# A helical minibinder against a DUF5615 domain-containing protein

The starting design was a 91-residue minibinder modelled against a DUF5615 domain-containing protein from Candidatus Methanomassiliicoccus intestinalis. Every structure and binding outcome here was computed, not measured.

Target sequence: MKLFLDEHFTGSKEYYEALGWDVTTVQDEGLKGKKDREIAEYSKKKGYLLITRDELPYNISKLIGGKCFRVTEAMIAEMVSENIKMTFDELK

Starting design: SEERAARNVAKGLLLAARDRSPLHAVNLYPHIQSQGRLGGNVKRQLAKMAGGNNVEAADRIMNLLAEFARTRKSRVWDELVRELEKVAAAQ

The two are predicted to dock like this:
Amino acid sequence: MKLFLDEHFTGSKEYYEALGWDVTTVQDEGLKGKKDREIAEYSKKKGYLLITRDELPYNISKLIGGKCFRVTEAMIAEMVSENIKMTFDELK
Amino acid sequence: SEERAARNVAKGLLLAARDRSPLHAVNLYPHIQSQGRLGGNVKRQLAKMAGGNNVEAADRIMNLLAEFARTRKSRVWDELVRELEKVAAAQ
Repeated sequence: MKLFLDEHFTGSKEYYEALGWDVTTVQDEGLKGKKDREIAEYSKKKGYLLITRDELPYNISKLIGGKCFRVTEAMIAEMVSENIKMTFDELK
Repeated sequence: SEERAARNVAKGLLLAARDRSPLHAVNLYPHIQSQGRLGGNVKRQLAKMAGGNNVEAADRIMNLLAEFARTRKSRVWDELVRELEKVAAAQ
């Protein structure tokens, strides 16, 4: 399964690759500037897992039967909290 | 390829240090451990990146990463960051 990073996450490619993921981006696929529906449809056609922060491409993917994972504020807060605890021993 | 996977992990460590992302560094360790040859290949990549095939620098980094993954102590993270920043500066 290849991860497909939307334009919010193109700078994260190397972080996912370091964790062992096979990764492509909207830019790598020549889709920069395309609308959410086009990106979601392309992702389904290719069998990719679309990674997005936005509700619209997530909802489109669900409607057409594509695979999508939405990054949420709760996930970000949990990750920031864990990083704080590793940075400052007194806050553990 | 195995070389690319190892290079991706080594770059990931450098990025985690640059960005001060200790959770990312900790999560790279189980990935390394789950693939038997990956740890040795990552060490080899770090030695090359450190310049002059510096195996001692690579060993220090891998030992610090293992200790950080185990203890999660900020003093170990700070040492790991310093060693990784030396490698980044050699690039």

Binder helix 1 lay beside target Glu14, Tyr15 and Glu17. Helix 2 bridged two largely nonpolar target patches, one at Tyr15, Ala18 and Leu19, the other around Met79 and Met86. Binder Phe68 and Arg72 also met target Met86, while binder Ser74 reached target Thr87 and Asp89. Each step was made on the best design so far, called the reference, and compared with it.

## Helices 1, 2 and 5 across the site

Step 1 introduced Val9Ala and Lys11Arg, and the binder ended up with about the same predicted affinity. In helix 1, position 9 only grazed target Ala18 with either side chain. Arg11 turned a marginal contact with target Glu14 into packing and a salt bridge, but exposed ion pairs compete with water, which may explain the lack of benefit. Neither substitution was kept.

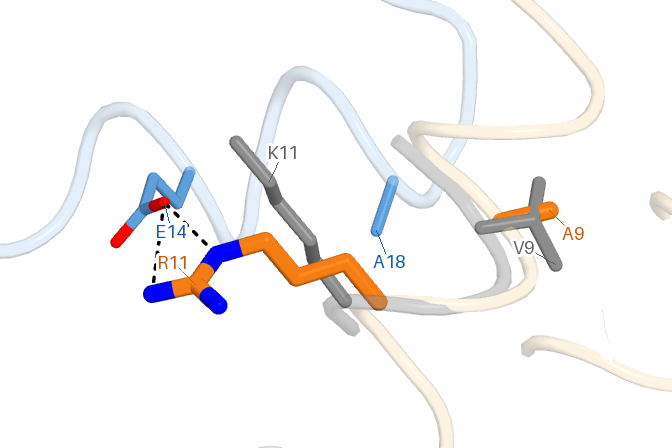
Lys11Arg and Val9Ala beside target Glu14 and Ala18, with old side chains gray, new ones orange and target residues blue. Each close-up shows one of several predicted models, with close polar atoms joined by dashes; a bond that most other predictions lack is treated as absent in the text.

In step 2, the Leu15Lys and Ser74Pro substitutions reduced predicted affinity and were dropped. Binder Leu15 had rested against target Glu14 and Tyr15, and Ser74, in helix 5, had hydrogen-bonded to target Asp89 through both backbone and side chain. The variant could not be placed reliably. Proline lacks both a hydroxyl and a backbone NH, and lysine puts charge at a packing position, so either could have been responsible.

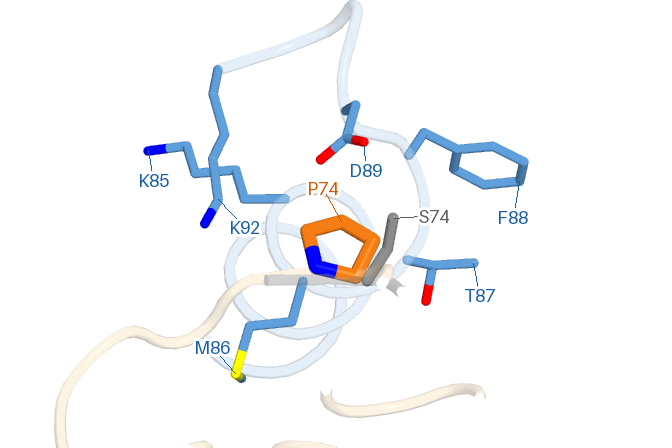
Ser74Pro near target Met86, Thr87 and Asp89.

Introduced in step 3, Gly12Thr and Leu28Glu were a large setback for predicted binding and were discarded. Binder Gly12 had sat just within reach of target Ala18, while Leu28, in helix 2, had covered target Ala18 and Leu19. No dependable pose emerged. Burying a carboxylate against these nonpolar residues was plausibly costly, though threonine may also have crowded the site.

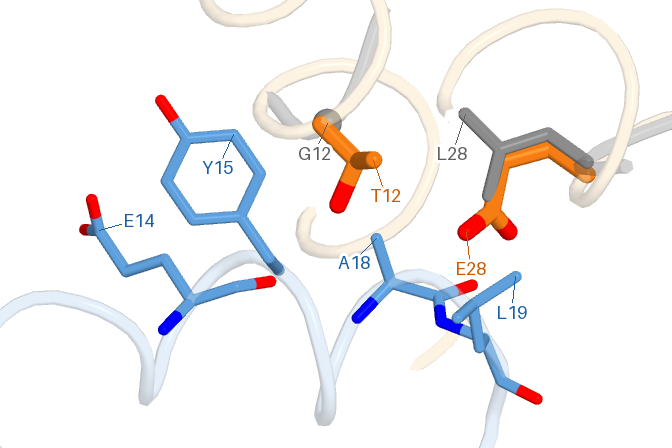
Leu28Glu and Gly12Thr, overlaid on the earlier design's pose, with target Tyr15, Ala18 and Leu19.

Carrying Arg18Lys in step 4, the binder was predicted to be much like the reference, which stayed. Arg18, in helix 1, had hydrogen-bonded to target Tyr15, whereas the shorter lysine found no lasting partner. That bond therefore appeared dispensable on its own.

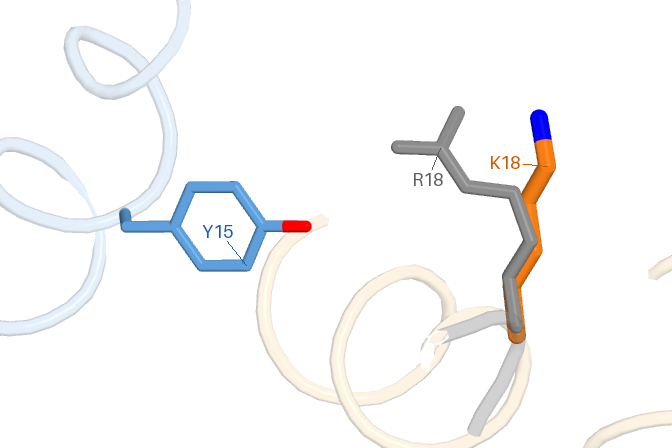
Arg18Lys beside target Tyr15.

From what the model said in step 5, Ser74Glu likely diminished binding, and it was not retained. The binder's serine had fitted against target Thr87 while bonding to Asp89; with glutamate, the binding mode became uncertain. A small hydrogen-bond donor had given way to a longer, negative side chain, probably a poor neighbour for the aspartate.

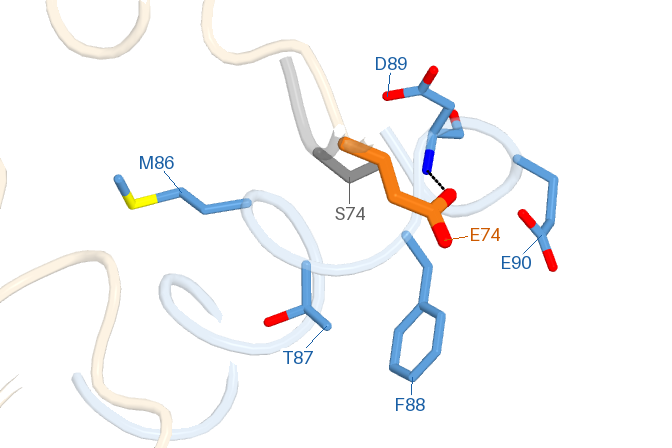
Ser74Glu near target Thr87, Asp89 and Glu90.

## Helices 2 and 4 at the nonpolar patches

All told, the Pro22Leu and Phe68Val variant of step 6 was predicted to bind more weakly and was set aside. Binder Pro22, in helix 2, had nestled against target Asn83 and Met86, and Phe68, in helix 4, had met the same methionine. The variant's placement was unresolved. Losing proline's rigidity or shortening the side chain at 68 could each have loosened this cluster.

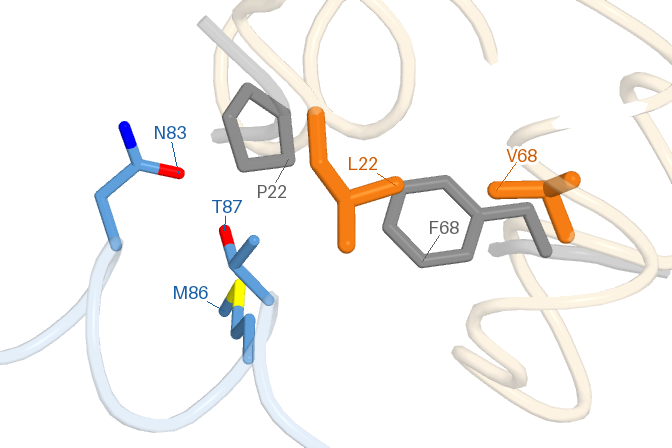
Pro22Leu and Phe68Val around target Asn83, Met86 and Thr87.

As for Asn27Val in step 7, modelled binding ended up about as before, and the reference stood. Both side chains merely brushed target Leu19 from helix 2. Elsewhere, target Tyr15 gained a hydrogen bond with the backbone of binder Leu15 and packing from binder Asp19, without evident benefit.

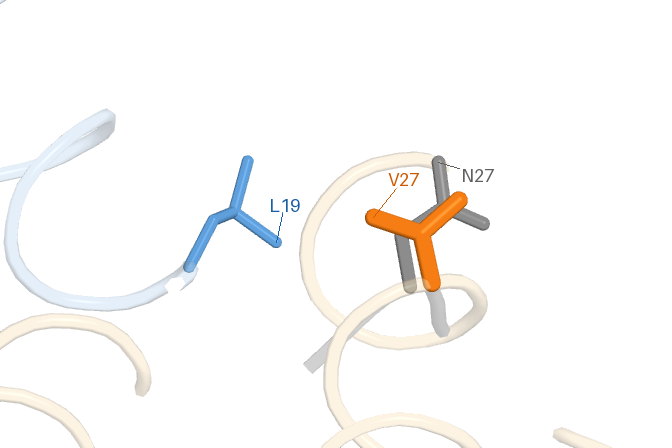
Asn27Val beside target Leu19.

In step 8, the His24Tyr substitution greatly enhanced predicted affinity, and the variant became the reference. The helix 2 histidine had lain against target Tyr15 and Leu19. Tyrosine preserved that packing and added a hydrogen bond to the backbone of target Tyr15. Its larger ring and longer reach probably let it cover the nonpolar patch while also satisfying a main-chain polar group.

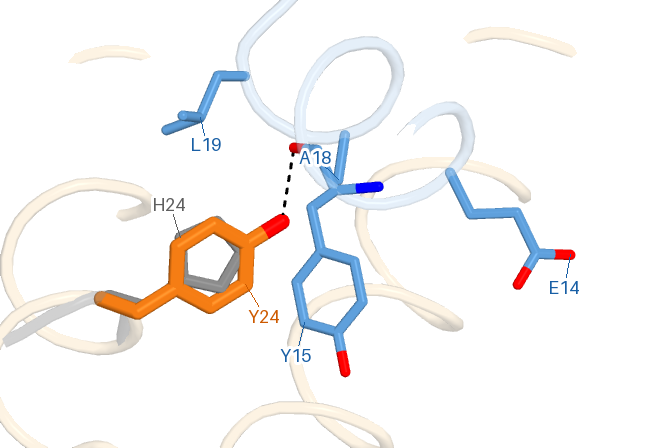
His24Tyr among target Glu14, Tyr15, Ala18 and Leu19.

Introduced into this new reference in step 9, Leu23Met and Leu28Lys were a large setback for computed binding, and neither was kept. Binder Met23 still met target Met79 and Met86 and kept its backbone bond to Asn83, but no longer lay against Glu82. Binder Lys28 left target Ala18 and scarcely reached Leu19, and binder His31 lost target Leu19 and Gly20. Helix 1 contacts shifted too, including a new salt bridge from Arg18 to target Glu14. Uncovering the nonpolar patch seemed a likely cost, although the substitutions were not tested separately.

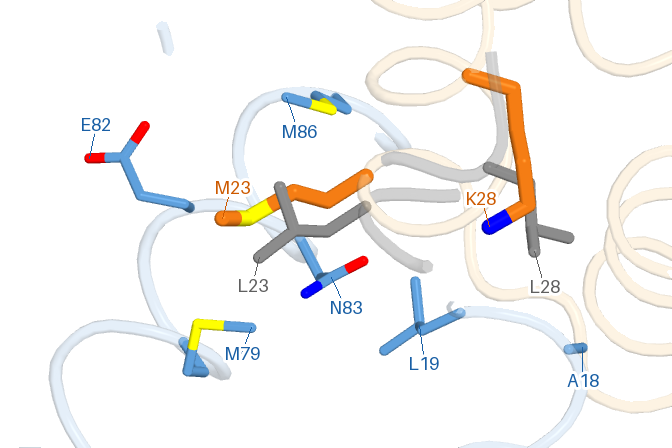
Leu23Met and Leu28Lys with target Ala18, Leu19, Met79 and Met86.

Carrying Pro30Glu and Phe68Leu in step 10, the design was predicted to be a stronger binder than the reference and replaced it. Position 30, in helix 2, made no persistent target contact before or after, and Leu68 met target Met86 as phenylalanine had. Binder Leu15 picked up packing against target Glu14, while binder Val26 lost target Met86. These contacts did not clearly explain the gain, and neither substitution could be credited alone.

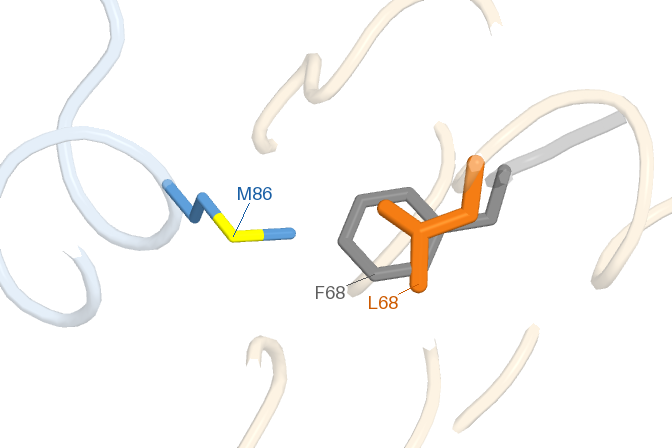
Phe68Leu beside target Met86.

## The polar rim around target Tyr15 and Asp89

According to the model, Arg75Gln in step 11 likely had no effect on binding, and it was not adopted. Either helix 5 side chain only skimmed target Asp89, suggesting that the positive charge had contributed little.

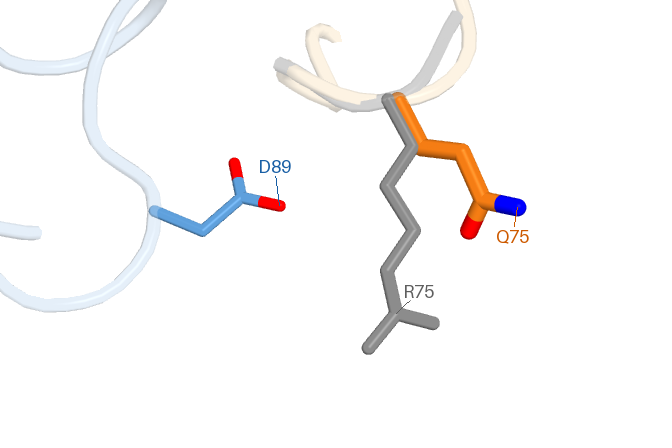
Arg75Gln beside target Asp89.

All told, the Leu15Ile and Asp19Asn variant of step 12 bound more weakly in the prediction and was dropped. Binder Ile15 still lay against target Glu14 and Tyr15, and binder Asn19 still hydrogen-bonded to that tyrosine, but binder Arg18 no longer did. Since step 4 had tolerated that loss, isoleucine's branching or the missing negative charge may have mattered more.

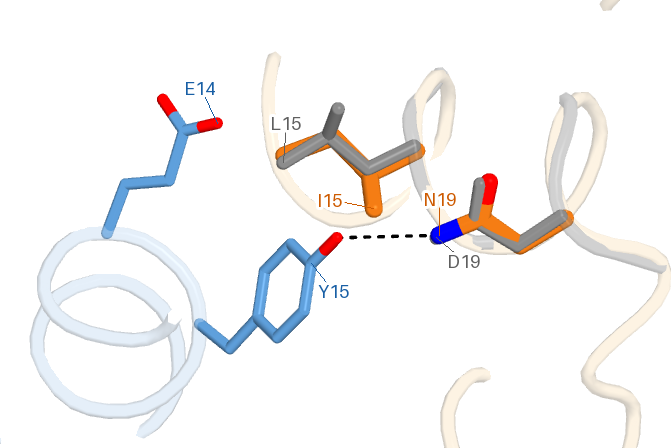
Leu15Ile and Asp19Asn beside target Glu14 and Tyr15.

As for Asn8His and Asp19Val in step 13, predicted binding ended up worse, and the reference held. Binder His8 leaned on target Glu17 as asparagine had. Val19, with no polar side-chain group, offered target Tyr15 packing in place of a hydrogen bond, and binder Arg18 again lost its bond. A new hydrogen bond from binder Ser21 to target Asn83 apparently did not compensate.

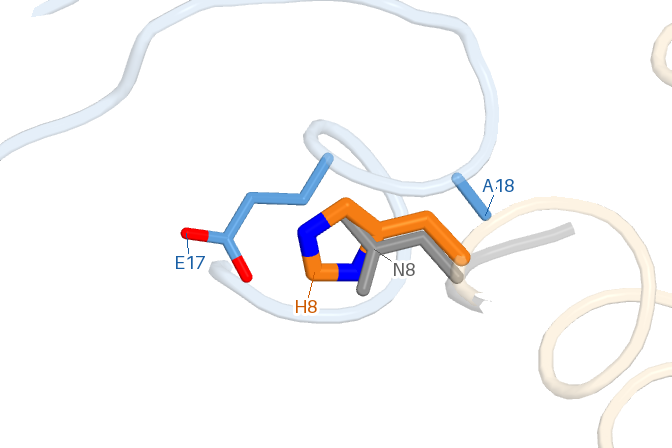
Asn8His beside target Glu17 and Ala18.

In step 14, the Asp19Gln and Arg72Gln substitutions reduced computed affinity and were rejected. Binder Gln19 touched target Tyr15, but positions 18 and 19 both stopped hydrogen-bonding to it. In the reference, the binder's loop residue Arg72 formed a salt bridge with target Glu82. Neutral glutamine lost this while keeping the packing against target Met86 and the backbone bond to Lys92. Either site could have caused the decline, which came despite binder Val26 regaining target Met86.

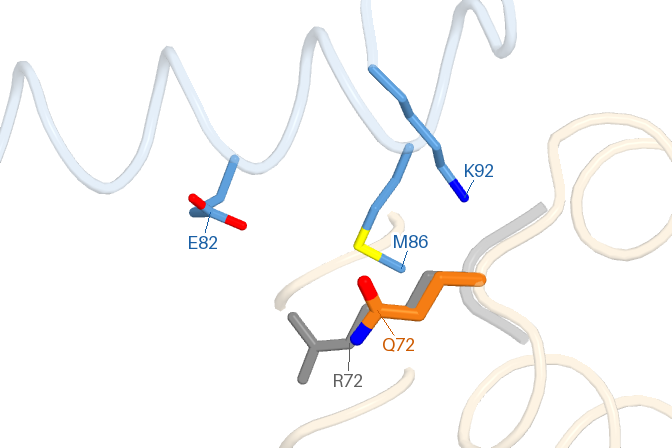
Arg72Gln among target Glu82, Met86 and Lys92.

Introduced in step 15, Leu15Gln and Ser74Thr were a setback for predicted binding and were not kept. Binder Gln15 stayed against target Tyr15 but traded packing with Glu14 for a hydrogen bond. Binder Thr74 kept the side-chain bond to target Asp89 and lost the backbone one, while bonding to the backbone of target Met86 and lying against Thr87 and Asp89. The new polar contacts may not have repaid the loss of leucine's nonpolar surface or serine's compact fit.

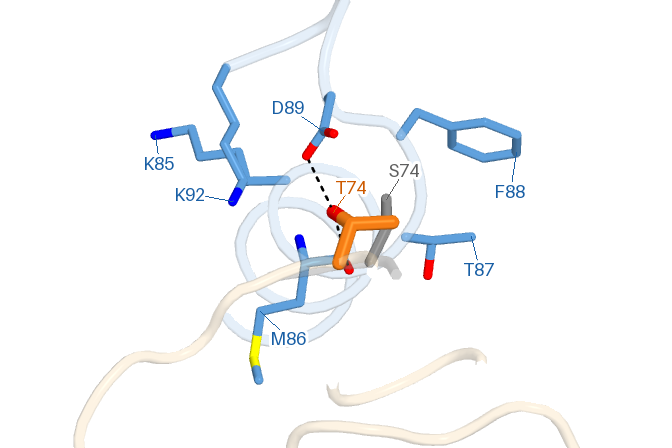
Ser74Thr near target Met86, Thr87 and Asp89.

## The surfaces at target Ala18 and Glu82

All told, the Val9Leu and Leu23Asp variant of step 16 was predicted to bind far more weakly and was discarded. Binder position 9 remained marginal to target Ala18. Asp23 kept its backbone bond to target Asn83 but lost leucine's packing against Met79, Glu82 and Met86, and brought a negative charge close to that glutamate. Lost nonpolar contact together with repulsion was the likeliest explanation, though Leu23Asp was not tested alone.

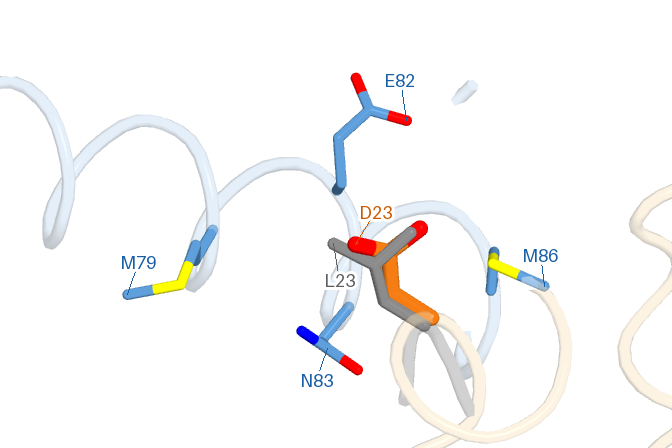
Leu23Asp among target Met79, Glu82, Asn83 and Met86.

## The whole interface

The best design came from step 10 and carried His24Tyr, Pro30Glu and Phe68Leu. It was predicted to bind far better than the start, with a confidently modelled interface.

Final design: SEERAARNVAKGLLLAARDRSPLYAVNLYEHIQSQGRLGGNVKRQLAKMAGGNNVEAADRIMNLLAELARTRKSRVWDELVRELEKVAAAQ

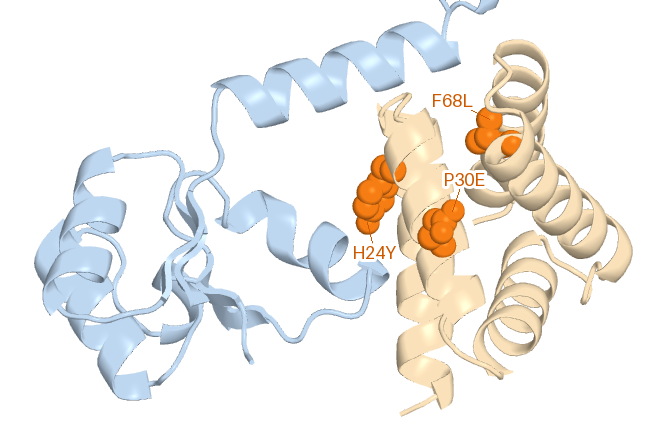
The final complex, with the target pale blue, the binder pale orange and side chains that differ from the start as orange spheres.

The predictions favored a binder that covered both nonpolar patches on the target. The clearest preference was for tyrosine at binder position 24, lying against target Tyr15 and Leu19 and bonding to the Tyr15 backbone. Paired substitutions suggested, less directly, leucine at 28 for target Ala18 and Leu19, leucine at 23 for target Met79 and Met86, and leucine at 15 for target Glu14 and Tyr15. Binder Pro22 and a leucine or phenylalanine at 68 completed the packing around target Met86.

At the rim, the predictions favored binder Ser74 facing target Asp89 and, again from paired changes, binder Asp19 facing target Tyr15 and binder Arg72 facing target Glu82. The substitutions tried at binder positions 9, 11, 18, 27 and 75 made little difference. The changes to avoid were glutamate at 74 and, above all, charged replacements for Leu23 or Leu28, which featured in every large predicted loss.